Reading an antibody interface on a DUF4440 protein, swap by swap

The starting design is an antibody Fv, a pair of heavy and light variable domains, that sits across a helix and a neighbouring strand of a bacterial DUF4440 domain-containing protein. However plausible they look, the structures and binding effects described here are computed, not measured.

Target sequence: MENNKEVQILEAEELLCKAMLESDTISLDKLLSSNLIFTNHLGQILGKKDDLEAHKSGLLRISHISVEDQQIKLQQDTAVIFAKVTINGNYDGNPANGTFRFTRVWQNTEGNHWEVIAAHSSLMTV

Starting design: VH: QVQLVQSGAEVKKPGASVKVSCKAFGYKNTYQYMHWVRQAPGQGLEWVGWIYLFNGDTNYAQKFQGRVTMTRDTSISTAYMELSRLRSDDTAVYYCARSYYASSPFMIWGQGTMVTVSS VL: DIQMTQSPSSVSASVGDRVTIACRASESIGDELNWYQQRPGKAPQLLIYAVDTLKSGVPSRFSGSGSGTDFTLTINSLQPEDFATYYCQQTYEPPFTFGGGTKLEIK

In silico complex, binder last:
Amino acid sequence: MENNKEVQILEAEELLCKAMLESDTISLDKLLSSNLIFTNHLGQILGKKDDLEAHKSGLLRISHISVEDQQIKLQQDTAVIFAKVTINGNYDGNPANGTFRFTRVWQNTEGNHWEVIAAHSSLMTV
Amino acid sequence: QVQLVQSGAEVKKPGASVKVSCKAFGYKNTYQYMHWVRQAPGQGLEWVGWIYLFNGDTNYAQKFQGRVTMTRDTSISTAYMELSRLRSDDTAVYYCARSYYASSPFMIWGQGTMVTVSS
Amino acid sequence: DIQMTQSPSSVSASVGDRVTIACRASESIGDELNWYQQRPGKAPQLLIYAVDTLKSGVPSRFSGSGSGTDFTLTINSLQPEDFATYYCQQTYEPPFTFGGGTKLEIK
Repeated sequence: MENNKEVQILEAEELLCKAMLESDTISLDKLLSSNLIFTNHLGQILGKKDDLEAHKSGLLRISHISVEDQQIKLQQDTAVIFAKVTINGNYDGNPANGTFRFTRVWQNTEGNHWEVIAAHSSLMTV
Repeated sequence: QVQLVQSGAEVKKPGASVKVSCKAFGYKNTYQYMHWVRQAPGQGLEWVGWIYLFNGDTNYAQKFQGRVTMTRDTSISTAYMELSRLRSDDTAVYYCARSYYASSPFMIWGQGTMVTVSS
Repeated sequence: DIQMTQSPSSVSASVGDRVTIACRASESIGDELNWYQQRPGKAPQLLIYAVDTLKSGVPSRFSGSGSGTDFTLTINSLQPEDFATYYCQQTYEPPFTFGGGTKLEIK
């Protein structure tokens, strides 16, 4: 059922946001594929280990996530999420706020288990 | 951090109104539905209605039509339910609960607000 | 309105037991059937949606089945934390009605 898969993906997206807000590396470890490729707004290519370490070390702390213009495209066991995301946070003691256009790719592996396999963010200029 | 926190318990007299709030913290996404569900002491769950947080559209169970008003203030991530012309059988715990679509599961629940109506 | 009928209204069981709870809708609701757990003094929590889909973090000892009008929640190998009241709910059409609940008590 497409509606059921959409609900699963929206839950996964919210769980990911909750884990980022809480720096919950246990939950992040379950939600991110070991093969994750994330291209950030600076053009750097990062993996699962990079994201977990940023949270674990305390280098990255996110205090607010606002999601707008969220769209889902489902293709069998792959889902692509598009969203405008505003993030407030702190990186290495400095304010790290921004609004980004995210594309995130989820892969379903055994029924209800979804993992992020790819993501790309672009900084929005107004 | 991502949770729904409701306003505190209320004691009201018959004929009064009550307004219960439900605030979301940390995470903000207005493309979701806030449902209200009540539970009288020792009883089951009864759906009151929903509000779509994006545009404020509402849908009320017929039983409550004309007595319930649901609103929201997206600037403070808060939904409200107001129930008027209270009577003793409105005594219940009132829960807010959030879903992604109108006809979909209630994924996250507030802690509940006890409303007591007594003469 | 679609009426949801649960049975039994209460059940006594021991840790390790297998328990089955039935839910019947007064008309077909397709797969729009959800199950909630409510521990004493707490808000309900979603367990299962769309008949058989476990919410993230719910243990695999919980399972759901059925279609149309007849649905079942099964709990294998009960744990102490499973003693609670369970509600089914249809989300096929408003008002989104709940079953009367099944109270699961320790024997």

Residues are numbered sequentially along each chain, not by an antibody scheme. The heavy chain's first binding loop, CDR-H1, pairs backbone to backbone with the target strand at Ile65 and Val67. From CDR-H3, heavy Arg98 forms a salt bridge with target Glu14, while heavy Tyr100 and Tyr101 lie against the helix. The light chain meets that helix at Asn4, Val7 and Glu11. Each variant is built on the best design so far, the incumbent, and compared with it.

What does heavy Tyr27→Ala do in CDR-H1? Result: the variant is predicted to bind far worse. The tyrosine rests against target Glu14, Cys17 and Val67, spanning helix and strand. Alanine probably cannot fill that space, though the variant has no reliable pose to confirm this.

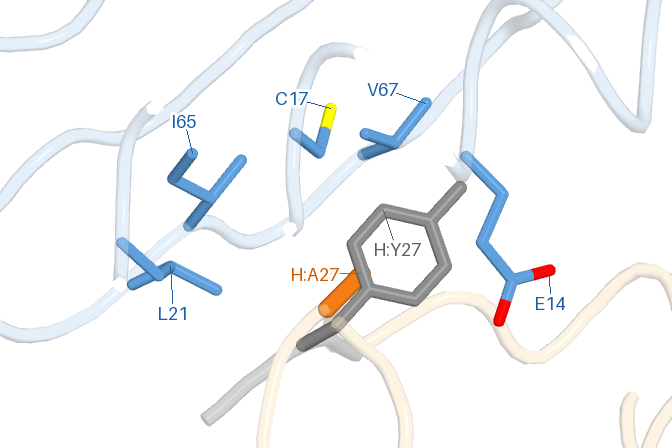
Heavy Tyr27→Ala laid onto the earlier pose, with the old side chain gray, the new one orange, and target Glu14, Cys17, Leu21, Ile65 and Val67 blue. Only one of the repeated predictions is pictured each time, with dashes for its possible hydrogen bonds; some don't hold up in repeat predictions, and the text doesn't count them.

How do heavy Gln32→Ser, heavy Met107→Phe and light Thr53→Asn fare together? Result: they underperform badly in silico. In the incumbent, heavy Gln32 in CDR-H1 grazes target Glu14, heavy Met107 in CDR-H3 brushes target Val7 and Glu11, and light Thr53 in CDR-L2 hydrogen-bonds to target Asn4. The variant cannot be placed with confidence, and this comparison cannot separate the swaps.

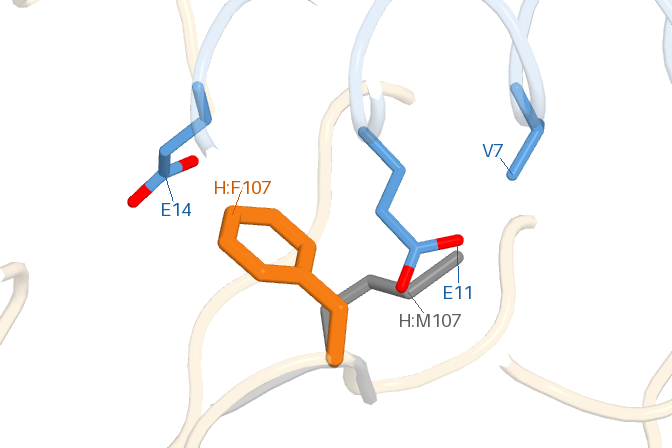
Heavy Met107→Phe laid onto the earlier pose, beside target Val7, Glu11 and Glu14.

What about light Thr53→Asn alone? Result: predicted binding is again far worse, so this swap is enough for a large loss. No dependable pose emerges. Asparagine is also polar, but its longer, differently shaped side chain may not reproduce threonine's hydrogen bond to target Asn4.

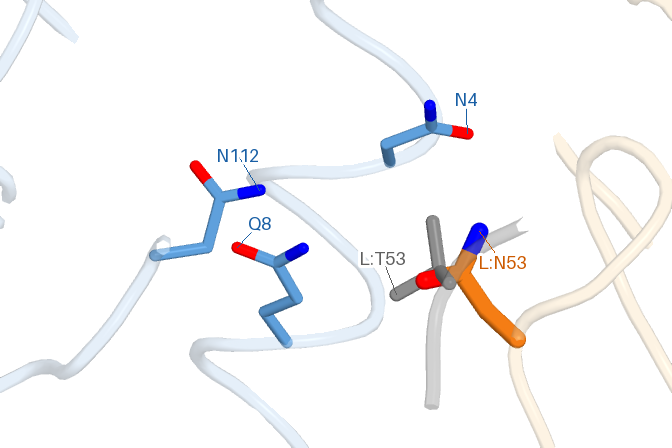
Light Thr53→Asn with target Asn4, Gln8 and Asn112.

What happens with light Tyr49→Asn? Result: it underperforms by a wide margin in silico. This framework tyrosine leans on target Val7, a nonpolar side chain on the helix. The variant's placement is uncertain, but a small polar amide would plausibly cover valine less well than an aromatic ring does.

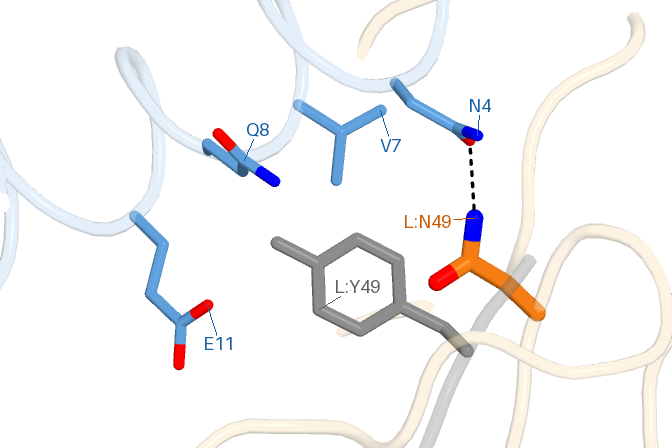
Light Tyr49→Asn with target Asn4, Val7, Gln8 and Glu11.

How does heavy Lys28→Val compare? Result: it is predicted to bind better and becomes the incumbent. Like lysine, valine forms backbone hydrogen bonds with target Ile65 and Val67 and touches Ser66, and it adds packing against target His64. Valine branches at its beta carbon and favors an extended backbone, which may suit this strand-like stretch of CDR-H1.

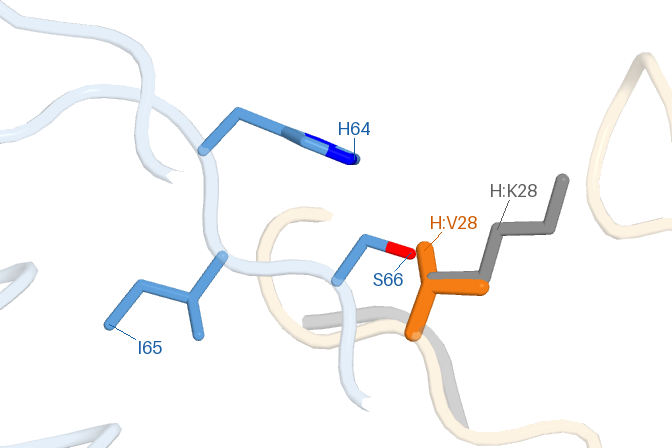
Heavy Lys28→Val with target His64, Ile65 and Ser66.

What does removing a hydroxyl do, with heavy Tyr100→Phe? Result: the variant is predicted to bind worse. The ring still lies against target Leu10 and Glu11, but the hydrogen bond to the Leu10 backbone disappears and the one to target Glu14 gives way to packing. Losing that polar anchoring is the likely cost. Elsewhere, heavy Gln1, Val28 and Tyr31 lose contacts with target Glu22, Ser66 and Glu68, respectively.

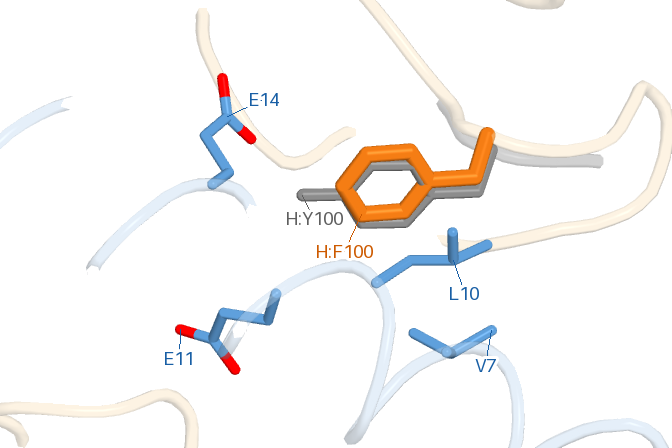
Heavy Tyr100→Phe with target Val7, Leu10, Glu11 and Glu14.

What comes of combining heavy Asn29→Arg, Pro105→Tyr and Met107→Asn? Result: in silico, the combination underperforms severely. In the incumbent, heavy Asn29 touches target Val67 and hydrogen-bonds to Gln70, heavy Met107 rests on target Glu11, and heavy Pro105 in CDR-H3 has no lasting target contact. Arginine could crowd the strand, or the other swaps could reshape CDR-H3, but with no trustworthy pose and no swap isolated, the cause stays open.

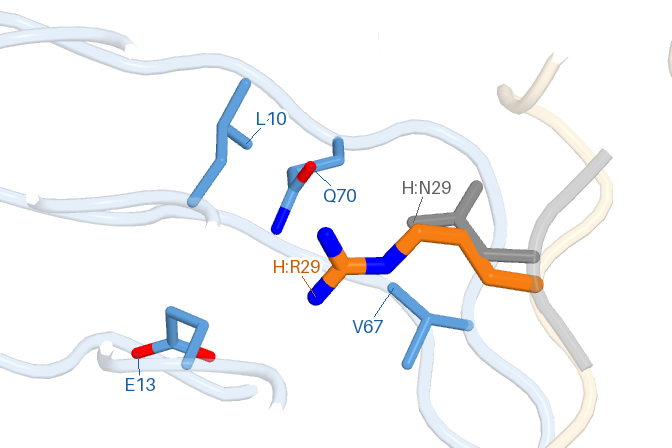
Heavy Asn29→Arg with target Leu10, Glu13, Val67 and Gln70.

Where does heavy Tyr27→Phe land? Result: it is predicted to bind far worse, and its position on the target is unresolved. Phenylalanine keeps a ring that could pack against target Glu14, Cys17 and Val67, so those contacts do not explain the loss. Together with the alanine variant, this suggests that the position needs the whole tyrosine, hydroxyl included.

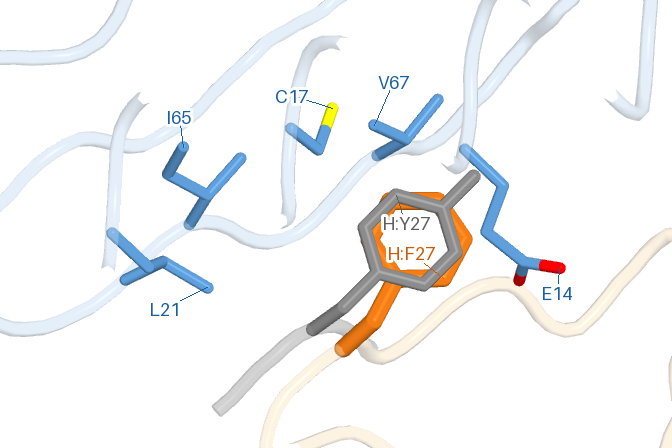
Heavy Tyr27→Phe with target Glu14, Cys17, Leu21, Ile65 and Val67.

How does the design respond to heavy Val28→Thr, heavy Ser104→Ile and light Thr53→Asn? Result: it underperforms sharply in silico, with no convincing pose. Before the swaps, heavy Val28 pairs with the target strand, heavy Ser104 in CDR-H3 only skims target Val7, and light Thr53 bonds to target Asn4. The light swap is a suspect given its earlier showing, but the heavy swaps may contribute.

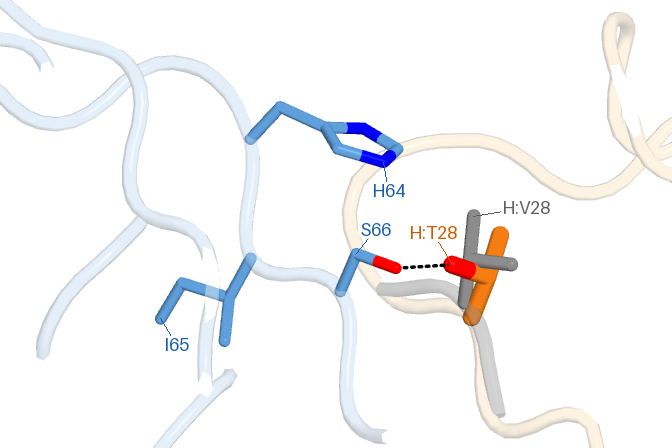
Heavy Val28→Thr with target His64, Ile65 and Ser66.

What does light Thr53→Asn do alone, now that heavy Val28 is present? Result: it is predicted to bind worse than the incumbent. This time there is a pose to read. Asparagine touches target Asn4 but hydrogen-bonds to target Gln8 instead, and heavy Tyr101 loses its packing against target Val7. The new bond apparently does not make up for what is lost.

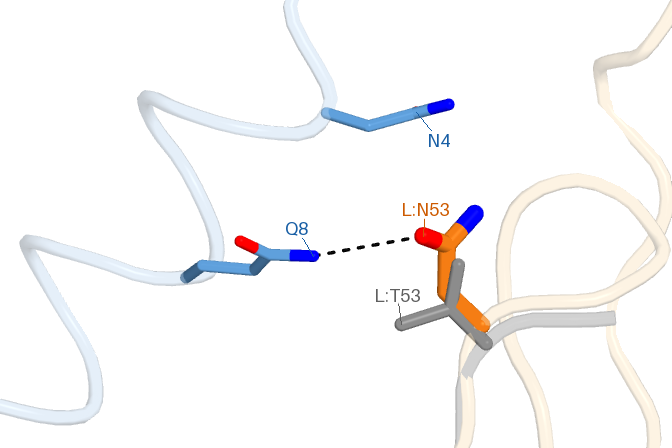
Light Thr53→Asn with target Asn4 and Gln8.

What is the effect of heavy Pro105→Ala? Result: predicted binding is about the same, and the incumbent stays. Neither residue keeps a persistent contact with the target, and CDR-H3 seems able to do without proline's rigidity here.

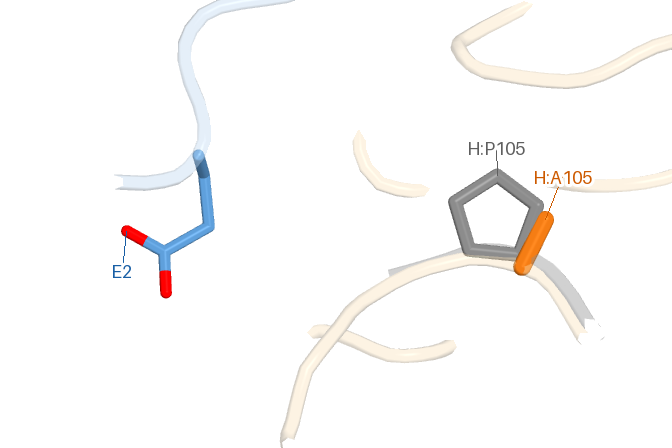
Heavy Pro105→Ala with target Glu2.

How do heavy Gly26→Gln, Tyr31→Asn and Phe54→Lys fare as a set? Result: the variant outperforms by a wide margin in silico and becomes the incumbent, carrying all three swaps forward. Heavy Gln26 keeps glycine's backbone pairing with target Ile65, drops a hydrogen bond to His64 and gains packing against Leu21 on the helix. Heavy Tyr31 lies against target Glu68 and Asp69 and hydrogen-bonds to the latter, whereas asparagine bonds to the backbone of target Asp69 and Gln70 and rests on Gln70. In CDR-H2, heavy Lys54 just reaches target Asp69, where phenylalanine has no stable contact.

The neighbours adjust too. Heavy Thr30 gains a backbone pairing with target Val67, heavy Tyr27 adds packing against target Ile65, and heavy Tyr100 now touches target Val7. Meanwhile heavy Gln1 loses its bond to target Glu22, and heavy Val28 its packing against target His64 and Ser66. More extensive bonding to the target's backbone may explain the gain, but no single swap can be credited.

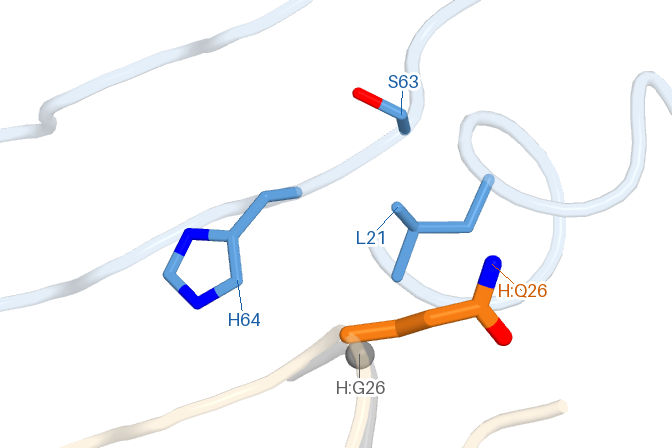
Heavy Gly26→Gln with target Leu21, Ser63 and His64.

What does light Ser56→Leu do in CDR-L2? Result: it comes out level in silico and is not kept. The backbone hydrogen bond to target Glu11 survives, and leucine adds packing against Glu11 and Leu15. Light Tyr49 gains contacts with target Gln8 and Glu11, and heavy Tyr100 bonds to the target's Leu10 backbone, but light Lys55 loses its salt bridge to target Glu11. These changes may cancel out.

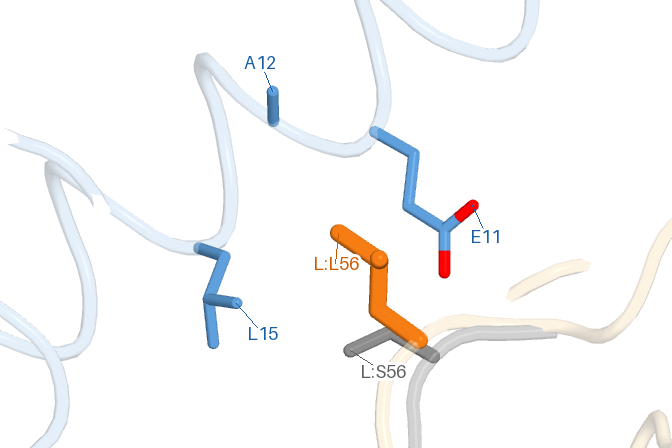
Light Ser56→Leu with target Glu11, Ala12 and Leu15.

And light Ser56→Val? Result: there is no clear change in predicted binding, so serine stays. Valine keeps the same backbone bond and also meets target Glu11 and Leu15, this time without costing the salt bridge. Extra nonpolar contact here therefore seems to be worth little.

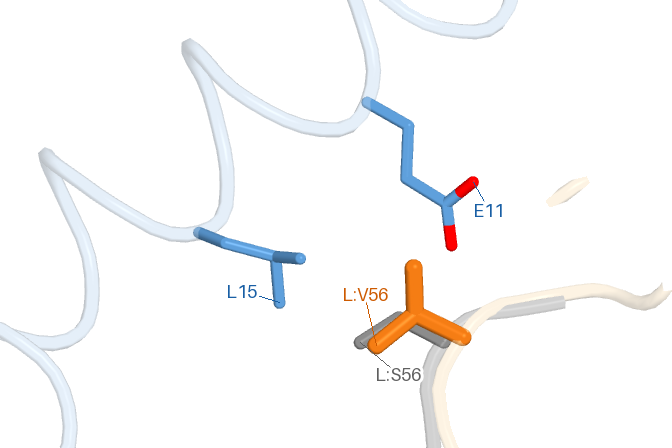
Light Ser56→Val with target Glu11 and Leu15.

What happens with heavy Thr30→Lys in CDR-H1? Result: it is predicted to bind about as well as the incumbent, which keeps its place. Lysine preserves the backbone pairing with target Val67 and adds packing and a salt bridge with target Glu68. The cost of stripping water from the charges and restraining a flexible side chain may offset the attraction.

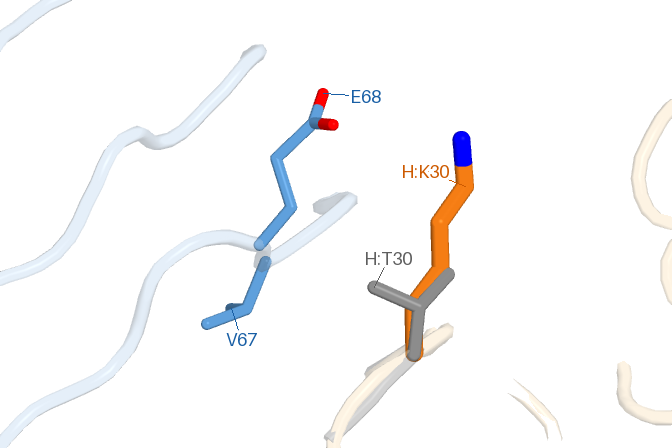
Heavy Thr30→Lys with target Val67 and Glu68.

The best design in the series carries heavy Gly26→Gln, Lys28→Val, Tyr31→Asn and Phe54→Lys, with the light chain unchanged. It is predicted to bind far better than the start, and its interface is modelled with confidence.

Final design: VH: QVQLVQSGAEVKKPGASVKVSCKAFQYVNTNQYMHWVRQAPGQGLEWVGWIYLKNGDTNYAQKFQGRVTMTRDTSISTAYMELSRLRSDDTAVYYCARSYYASSPFMIWGQGTMVTVSS VL: DIQMTQSPSSVSASVGDRVTIACRASESIGDELNWYQQRPGKAPQLLIYAVDTLKSGVPSRFSGSGSGTDFTLTINSLQPEDFATYYCQQTYEPPFTFGGGTKLEIK

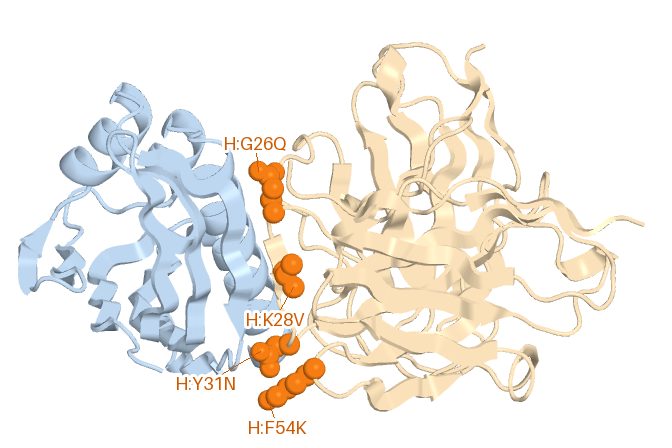
The whole final complex, with the target pale blue, the binder pale orange and the side chains that differ from the start as orange spheres.

So what does this target want from a binder? Along its strand, the predictions favor a CDR-H1 that pairs with the backbone of target Ile65 and Val67 through heavy positions 26, 28 and 30. Valine is preferred to lysine at heavy 28, while threonine and lysine serve equally at heavy 30. Heavy Gln26, Asn31 and Lys54 are favored as a group, and heavy Asn29 supplies a short amide that bonds to target Gln70.

Along the helix, the predictions favor tyrosine at heavy 27 to span helix and strand, at heavy 100 to pack and hydrogen-bond to target Glu14, and at light 49 to cover target Val7, with threonine at light 53 for target Asn4. Heavy Tyr101 and the salt bridges from heavy Arg98 and light Lys55 remain in the modelled interface, though no swap tests them. The swaps to avoid are those that shrink the tested tyrosines, remove the hydroxyl at heavy 27 or 100, or put asparagine at light 53. Added nonpolar bulk at light 56 or a charge at heavy 30 brings new contacts but no clear predicted gain.